The binder, a nanobody, covers a surface of 3-demethylubiquinone-9 3-methyltransferase where helices meet strands and loops, mixing hydrophobic side chains with polar and charged ones.

Target: MDSARVHNFTFNEAISFMVHCEMQEEIDYYWGKLSADPKAEQCGWLKDKYGLSWQIVPTVMEEMLRDRDKKRLARVTEAFLKMKKFDIEVLKKAYKGESGA

Starting nanobody: QVQLVESGGGLVQAGDSLTLSCAASGRSISYLGMGWFRQHPGKEREFVASISARSGITYYADSVKGRFTISRDDVKNMVYLQMNSLKPEDTAVYYCAAPPMWLSVTDPENYLYWGQGTQVTVSS

Folding the sequences together gives this model.
């Protein structure tokens, strides 16, 4: 069962859709099916062949945000800012404080 | 690490306008939500405005709707707060802040990076 959810729709350049994925395989699937412009790939964002923008986001990041530990959130944010397609295991390692190399 | 520095505060008269600026450094903020908060003397920080990453969706506290406008310039790594029709009750220290990751929320406890603040004083 697909856990994807389409959010905002507007008629300006800021139009984007968000897909929430529980597993890396879902992230990889949508990324592979949708991404058409490597230059647009950053921080979970991609642009499809029609020029529409999408965010492919793991639900585990939402769970991490419920934790009030600012040091853990800072590490996850630093990891997040370096990624194109999200890697759940790298995000989990950053959150726990393990090596993210 | 993201560092935030506010500027543009000062003493103005009721009814005046003022633009606050927030310069970000260390990392690009283009993929982070951004917000403005304010703290009245002896009070807790309260939400003023926020703007989402990329989509630019804005949210405002009821007390400032129609008077204040948040904006961002991701090329310059800047966030702005245009404050029009200022009132004495707008007197506060104003803070620029960023939440973790992509969140754009109103609760200051959900914000991770904070500037030092800039004083705005509105006299009657």
């Amino acid at each position: 069962m697909d856990s994807a959810r389409v959010h905002n729709f507007t008629f300006n350049e800021a139009i984007s859709f968000m897909v929430h994925c529980e597993m890396q395989e879902e992230i990889d699937y949508y990324w592979g099916k949708l991404s058409a412009d490597p230059k647009a790939e950053q921080c979970g964002w991609l642009k499809d062949k029609y020029g529409l923008s999408w965010q492919i986001v793991p639900t585990v990041m939402e769970e991490m945000l419920r934790d009030r530990d600012k040091k853990r959130l800072a590490r996850v944010t630093e990891a997040f800012l370096k990624m194109k397609k999200f890697d759940i295991e790298v995000l989990k390692k950053a959150y726990k404080g393990e090596s993210g190399a | 690490q993201v560092q935030l520095v506010e500027s543009g505060g000062g003493l103005v008269q009721a009814g005046d306008s003022l633009t606050l600026s927030c310069a970000a450094s260390g990392r690009s903020i283009s993929y982070l939500g951004m917000g403005w908060f304010r703290q009245h003397p002896g009070k807790e920080r309260e939400f003023v405005a926020s703007i989402s990453a990329r989509s630019g969706i804005t949210y405002y506290a009821d007390s400032v709707k129609g008077r204040f406008t948040i904006s961002r310039d991701d090329v310059k790594n800047m966030v702005y707060l245009q404050m029009n029709s200022l009132k004495p009750e707008d007197t506060a220290v104003y803070y620029c802040a960023a939440p973790p990751m992509w969140l754009s929320v109103t609760d200051p406890e959900n914000y991770l990076y904070w500037g030092q603040g800039t004083q705005v004083t509105v006299s009657s």

Both the complexes and the binding outcomes here are computed, not measured. Numbering runs sequentially along each chain, without an antibody scheme. Every swap is in the binder, and each candidate is compared with the reference, the best design so far.

## Candidate 1

Problem: What does W102->L do in CDR3?

Solution: It is predicted to diminish binding sharply, so the reference stays. The tryptophan rests against the target's V57 and M61, whereas the leucine variant finds no reliable placement. The smaller side chain may cover this hydrophobic patch poorly in the present design.

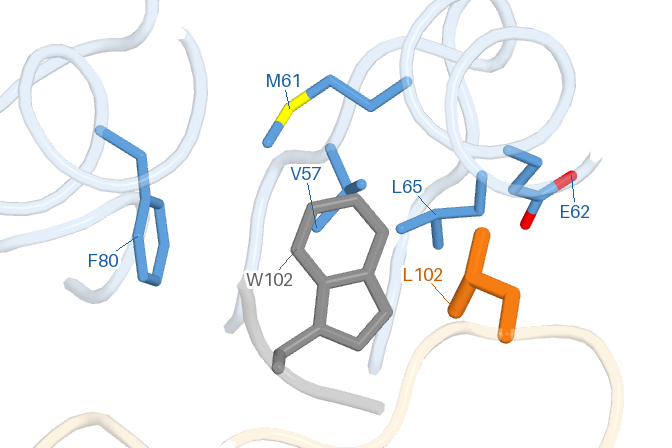
W102->L is overlaid on the earlier pose near target V57 and M61, with the old side chain gray, the new one orange and target residues blue. Dashes in these pictures mark polar contacts in a single prediction; the text follows the consensus of the predictions, so the two can differ.

## Candidate 2

Problem: Does Y31->F in CDR1 make a difference?

Solution: The modelled interaction is essentially unchanged, and the swap is set aside. Either ring lies against target Q42, C43 and W45, suggesting that the hydroxyl adds little. A new salt bridge from binder D107 to target R68 brings no evident net gain.

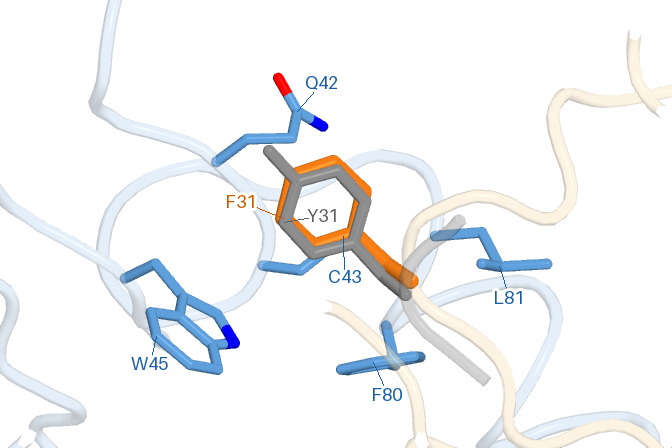
Y31->F is shown beside target Q42, C43 and W45.

## Candidate 3

Problem: How does Y111->T in CDR3 fare?

Solution: This candidate is expected to be a stronger binder and becomes the reference. Both residues hydrogen-bond to target K70 through the backbone, which needs no ring. Binder M101 gains contact with target T77, so the benefit may be indirect.

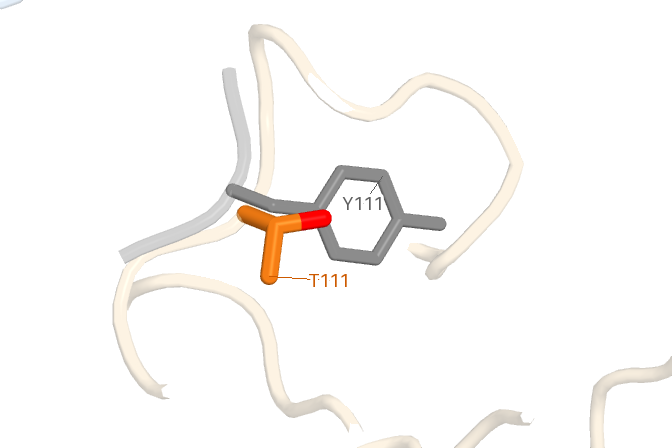
Y111->T is shown with no target residue near enough to draw.

## Candidate 4

Problem: With T111 in place, what follows from W102->L?

Solution: The modelled interaction gets far weaker, and the swap is dropped. Here tryptophan spans target M61, E62, L65 and F80, a broad area for leucine to cover. No dependable pose emerges for the variant.

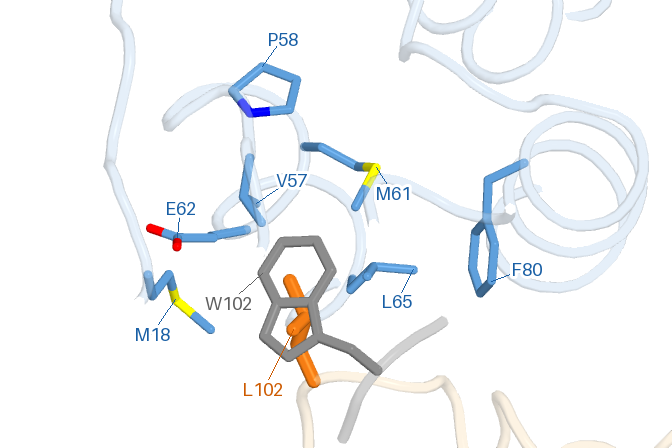
W102->L appears among target M61, E62, L65 and F80.

## Candidate 5

Problem: What happens with Y113->E at the end of CDR3?

Solution: A much weaker binder is expected, so tyrosine stays. Its ring lies against target T77, while the variant cannot be placed with confidence. Glutamate removes that ring and might be repelled by the target's neighbouring E78.

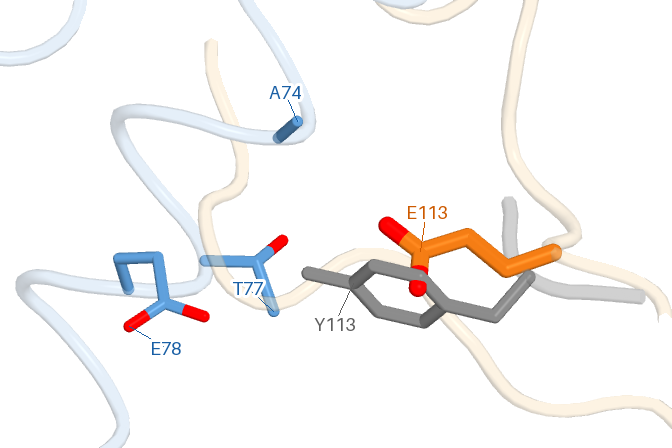
Y113->E is overlaid on the earlier pose near target A74, T77 and E78.

## Candidate 6

Problem: How do R27->F in CDR1, R54->V in CDR2, and P100->I and Y113->F in CDR3 act together?

Solution: They are predicted to diminish binding greatly, and none is kept. Replacing the arginines removes salt bridges to target E78 and E13, respectively. Position 100 keeps target L73 but loses L65, and F113 has no lasting contact. Lost charge pairing and looser packing could both contribute, but no swap can be singled out.

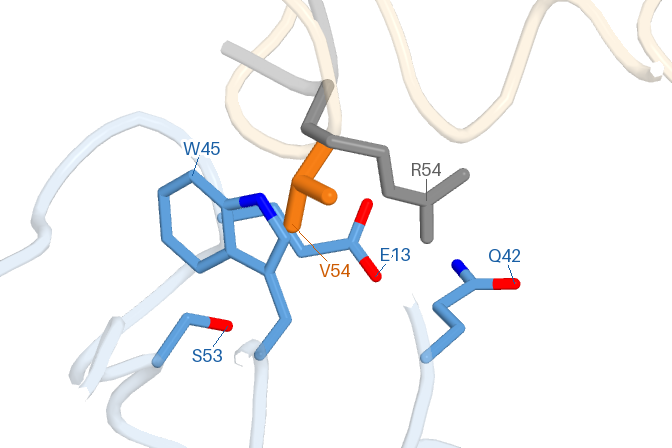
R54->V is shown near target E13 and W45.

## Candidate 7

Problem: What is the effect of S28->N in CDR1?

Solution: Predicted binding stays about level, and the reference stands. Both small polar residues only graze target L81, consistent with a minor role here. Binder R27 loses contact with target K82 at no clear cost.

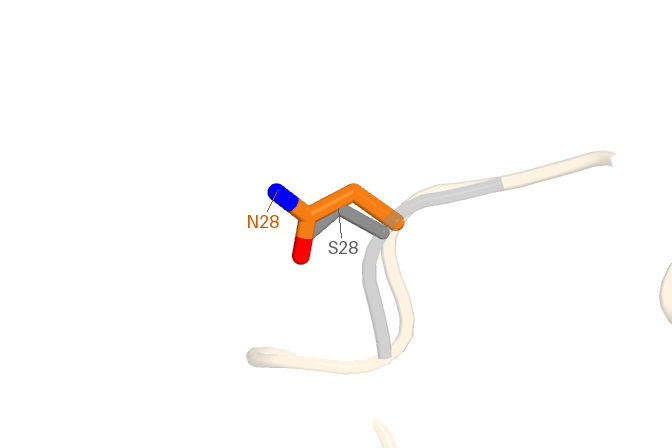
S28->N is shown with no target residue in drawing range.

## Candidate 8

Problem: What comes of L103->W in CDR3?

Solution: The modelled interaction gets much weaker, so leucine is retained. It nestles against target L65, whereas tryptophan makes no stable contact. The bulky ring seems to rearrange the loop: binder W102 gains target Q55, while binder P100 and M101 lose target L73 and V76, respectively.

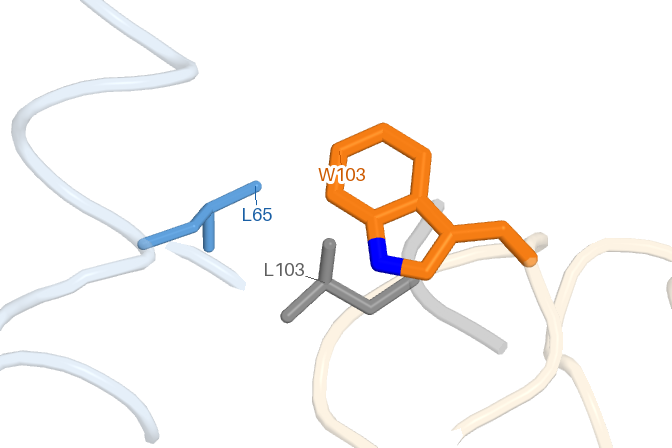
L103->W is shown beside target L65.

## Candidate 9

Problem: How does the design respond to A53->M in CDR2?

Solution: The swap is predicted to diminish binding and is discarded. Methionine, like alanine, merely brushes target W45, and binder Y113 gains a hydrogen bond to target E78. These contacts do not explain the decline.

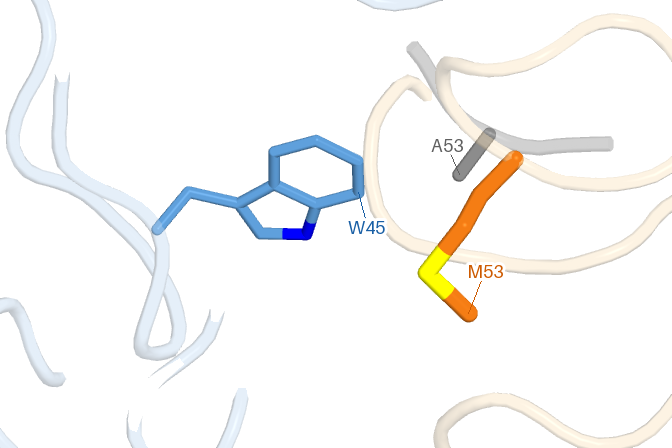
A53->M is shown near target W45.

## Candidate 10

Problem: What results from pairing W102->L with P108->R in CDR3?

Solution: This candidate is expected to be a far weaker binder, with no trustworthy pose, and neither swap is kept. Tryptophan's contacts with target M61, E62, L65 and F80 are given up, and arginine replaces a proline that skims the positive target K70. W102->L alone has a similar outcome on this reference, so the arginine's effect is unclear.

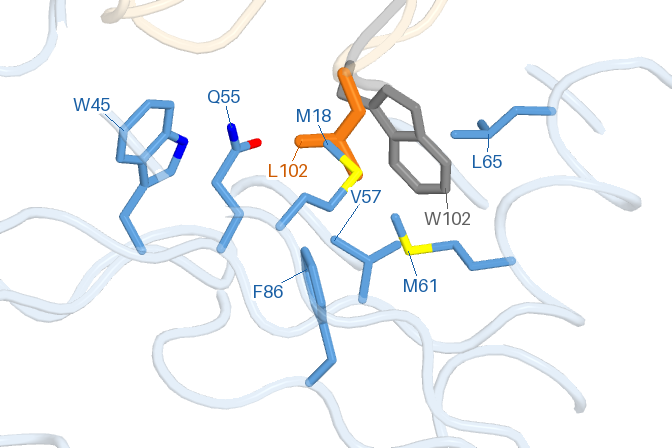
W102->L is shown near target V57, M61, L65 and F86.

## Candidate 11

Problem: What about S28->N in CDR1 with P99->A, T111->Y and L112->I in CDR3?

Solution: The set is predicted to boost binding and becomes the reference. N28 still grazes target L81, position 99 still lacks a lasting contact, and the restored Y111 keeps the backbone bond to target K70. I112 holds target L73, A74 and T77 but leaves K70.

Binder P100, M101 and W102 gain target F80, W45 and Q55, respectively, while M101 leaves target M61 and L65. Removing a rigid proline may let CDR3 resettle, though the credit belongs to the whole set.

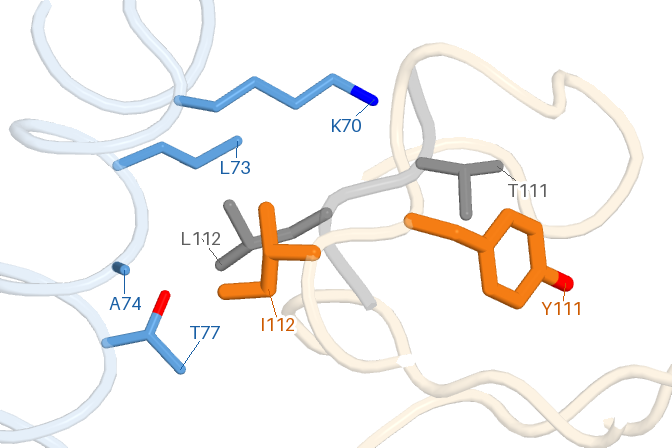
L112->I and T111->Y are shown near target K70, L73, A74 and T77.

## Candidate 12

Problem: Where do Y31->I in CDR1 and I112->M in CDR3 lead?

Solution: The modelled interaction gets far weaker, and both swaps are dropped. I31 keeps target Q42 and C43 but trades W45 for L81, while M112 loses target A74. Binder W102 also loses target Q55 and L65. An aromatic ring may suit W45 better, but the swaps' effects cannot be separated.

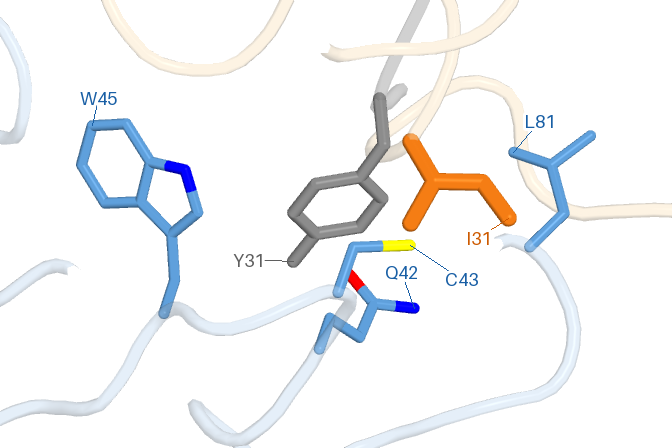
Y31->I is shown among target Q42, C43, W45 and L81.

## Candidate 13

Problem: How do R27->M in CDR1 and Y111->D in CDR3 compare with the reference?

Solution: A weaker binder is expected, so neither carries forward. M27 keeps target L81 but loses K82, D111 preserves the backbone bond to target K70, and binder Y113 slips off target T77. Reduced packing may be responsible, through either swap.

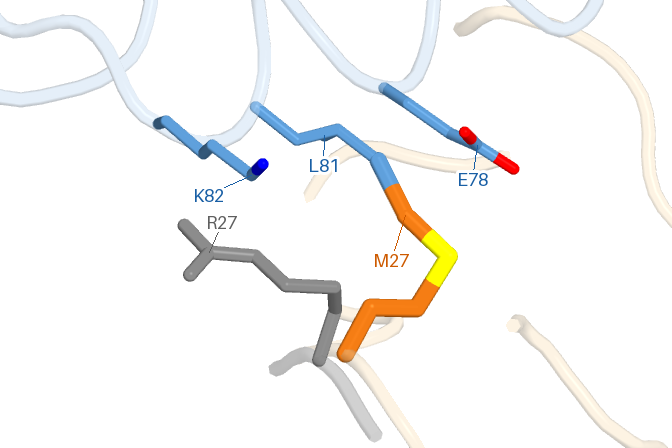
R27->M is shown near target E78, L81 and K82.

## Candidate 14

Problem: What does M101->L change in CDR3?

Solution: It is predicted to diminish binding, and methionine stays. The side chain's contact shifts from target W45 to F80. Both residues are hydrophobic, but flexible, unbranched methionine may adapt to this space more readily.

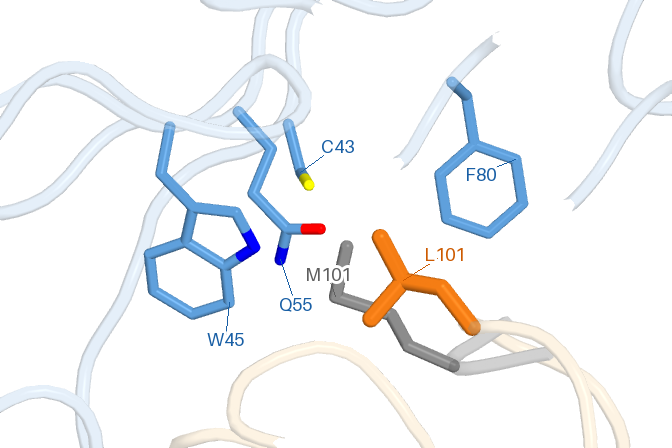
M101->L is shown near target W45 and F80.

## Candidate 15

Problem: What happens when I29->V in CDR1 accompanies W102->L in CDR3?

Solution: The modelled interaction gets stronger, making this the reference. L102 keeps target V57, M61 and L65 and adds M18, giving up Q55, F80 and F86. Position 29 has no lasting contact before or after, but binder N28 now hydrogen-bonds to target Q42 and the backbone of L81, and touches C43.

The contrast with earlier L102 candidates suggests that leucine's fit depends on its surroundings. I29->V, the swaps inherited from candidate 11, or both may make the difference.

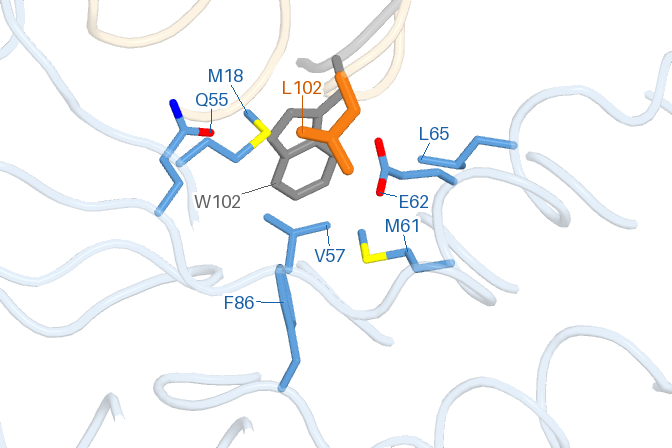
W102->L is shown among target M18, V57, M61 and L65.

## Candidate 16

Problem: What is the result of Y31->K in CDR1 with Y113->T in CDR3?

Solution: The pair is predicted to diminish binding severely and is not kept. In the reference, Y31 covers target Q42, C43 and W45, while Y113 meets target T77 and hydrogen-bonds to E78. The variant has no reliable pose, perhaps because neither replacement offers a broad, flat ring.

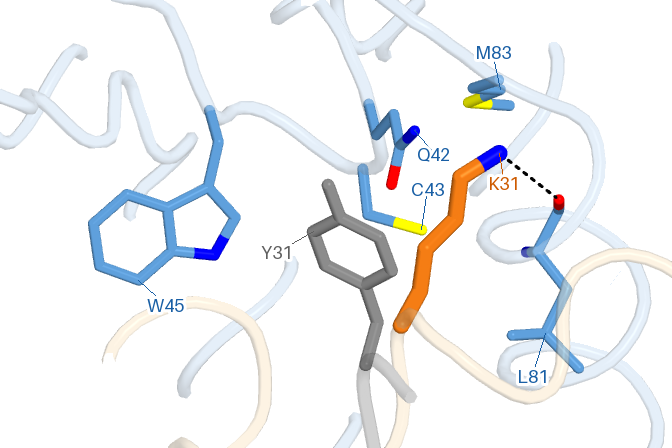
Y31->K is shown near target Q42, C43 and W45.

## What the predictions favor

Candidate 15 is the best overall. It differs from the start by S28->N, I29->V, P99->A, W102->L and L112->I, has a confidently modelled interface, and is expected to be a far stronger binder.

Its sequence: QVQLVESGGGLVQAGDSLTLSCAASGRNVSYLGMGWFRQHPGKEREFVASISARSGITYYADSVKGRFTISRDDVKNMVYLQMNSLKPEDTAVYYCAAAPMLLSVTDPENYIYWGQGTQVTVSS

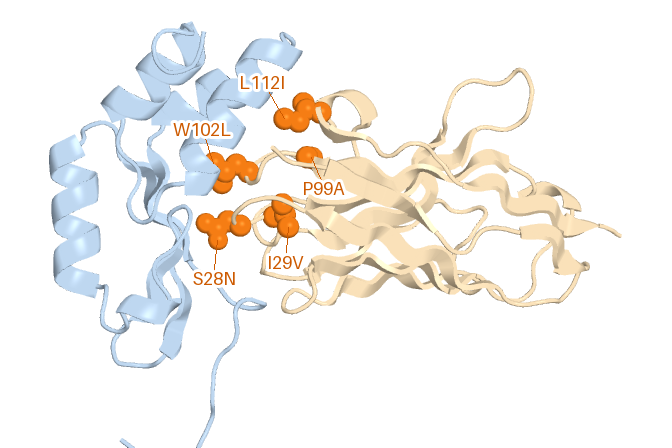
The whole final complex shows the target in pale blue, the binder in pale orange and the changed side chains as orange spheres.

The predictions favor a hydrophobic CDR3 stretch, P100, M101, L102 and L103, over target M18, V57, M61, L65, F80 and F86, with binder I112 against target L73, A74 and T77. Methionine is preferred to leucine at 101, and leucine at 102 is favored only alongside the other final swaps.

Around this core, they favor an aromatic residue at binder position 31 for target W45, and tyrosine at 113 for target T77 and E78. Binder N28 supplies hydrogen bonds, and binder R54 and D107 pair with target E13 and R68. Position 111 binds target K70 through its backbone and accepts tyrosine or threonine.

They argue against added bulk at binder positions 53 and 103, glutamate at 113 and, on evidence from combined swaps only, losing the ring at 31 or the arginines at 27 and 54.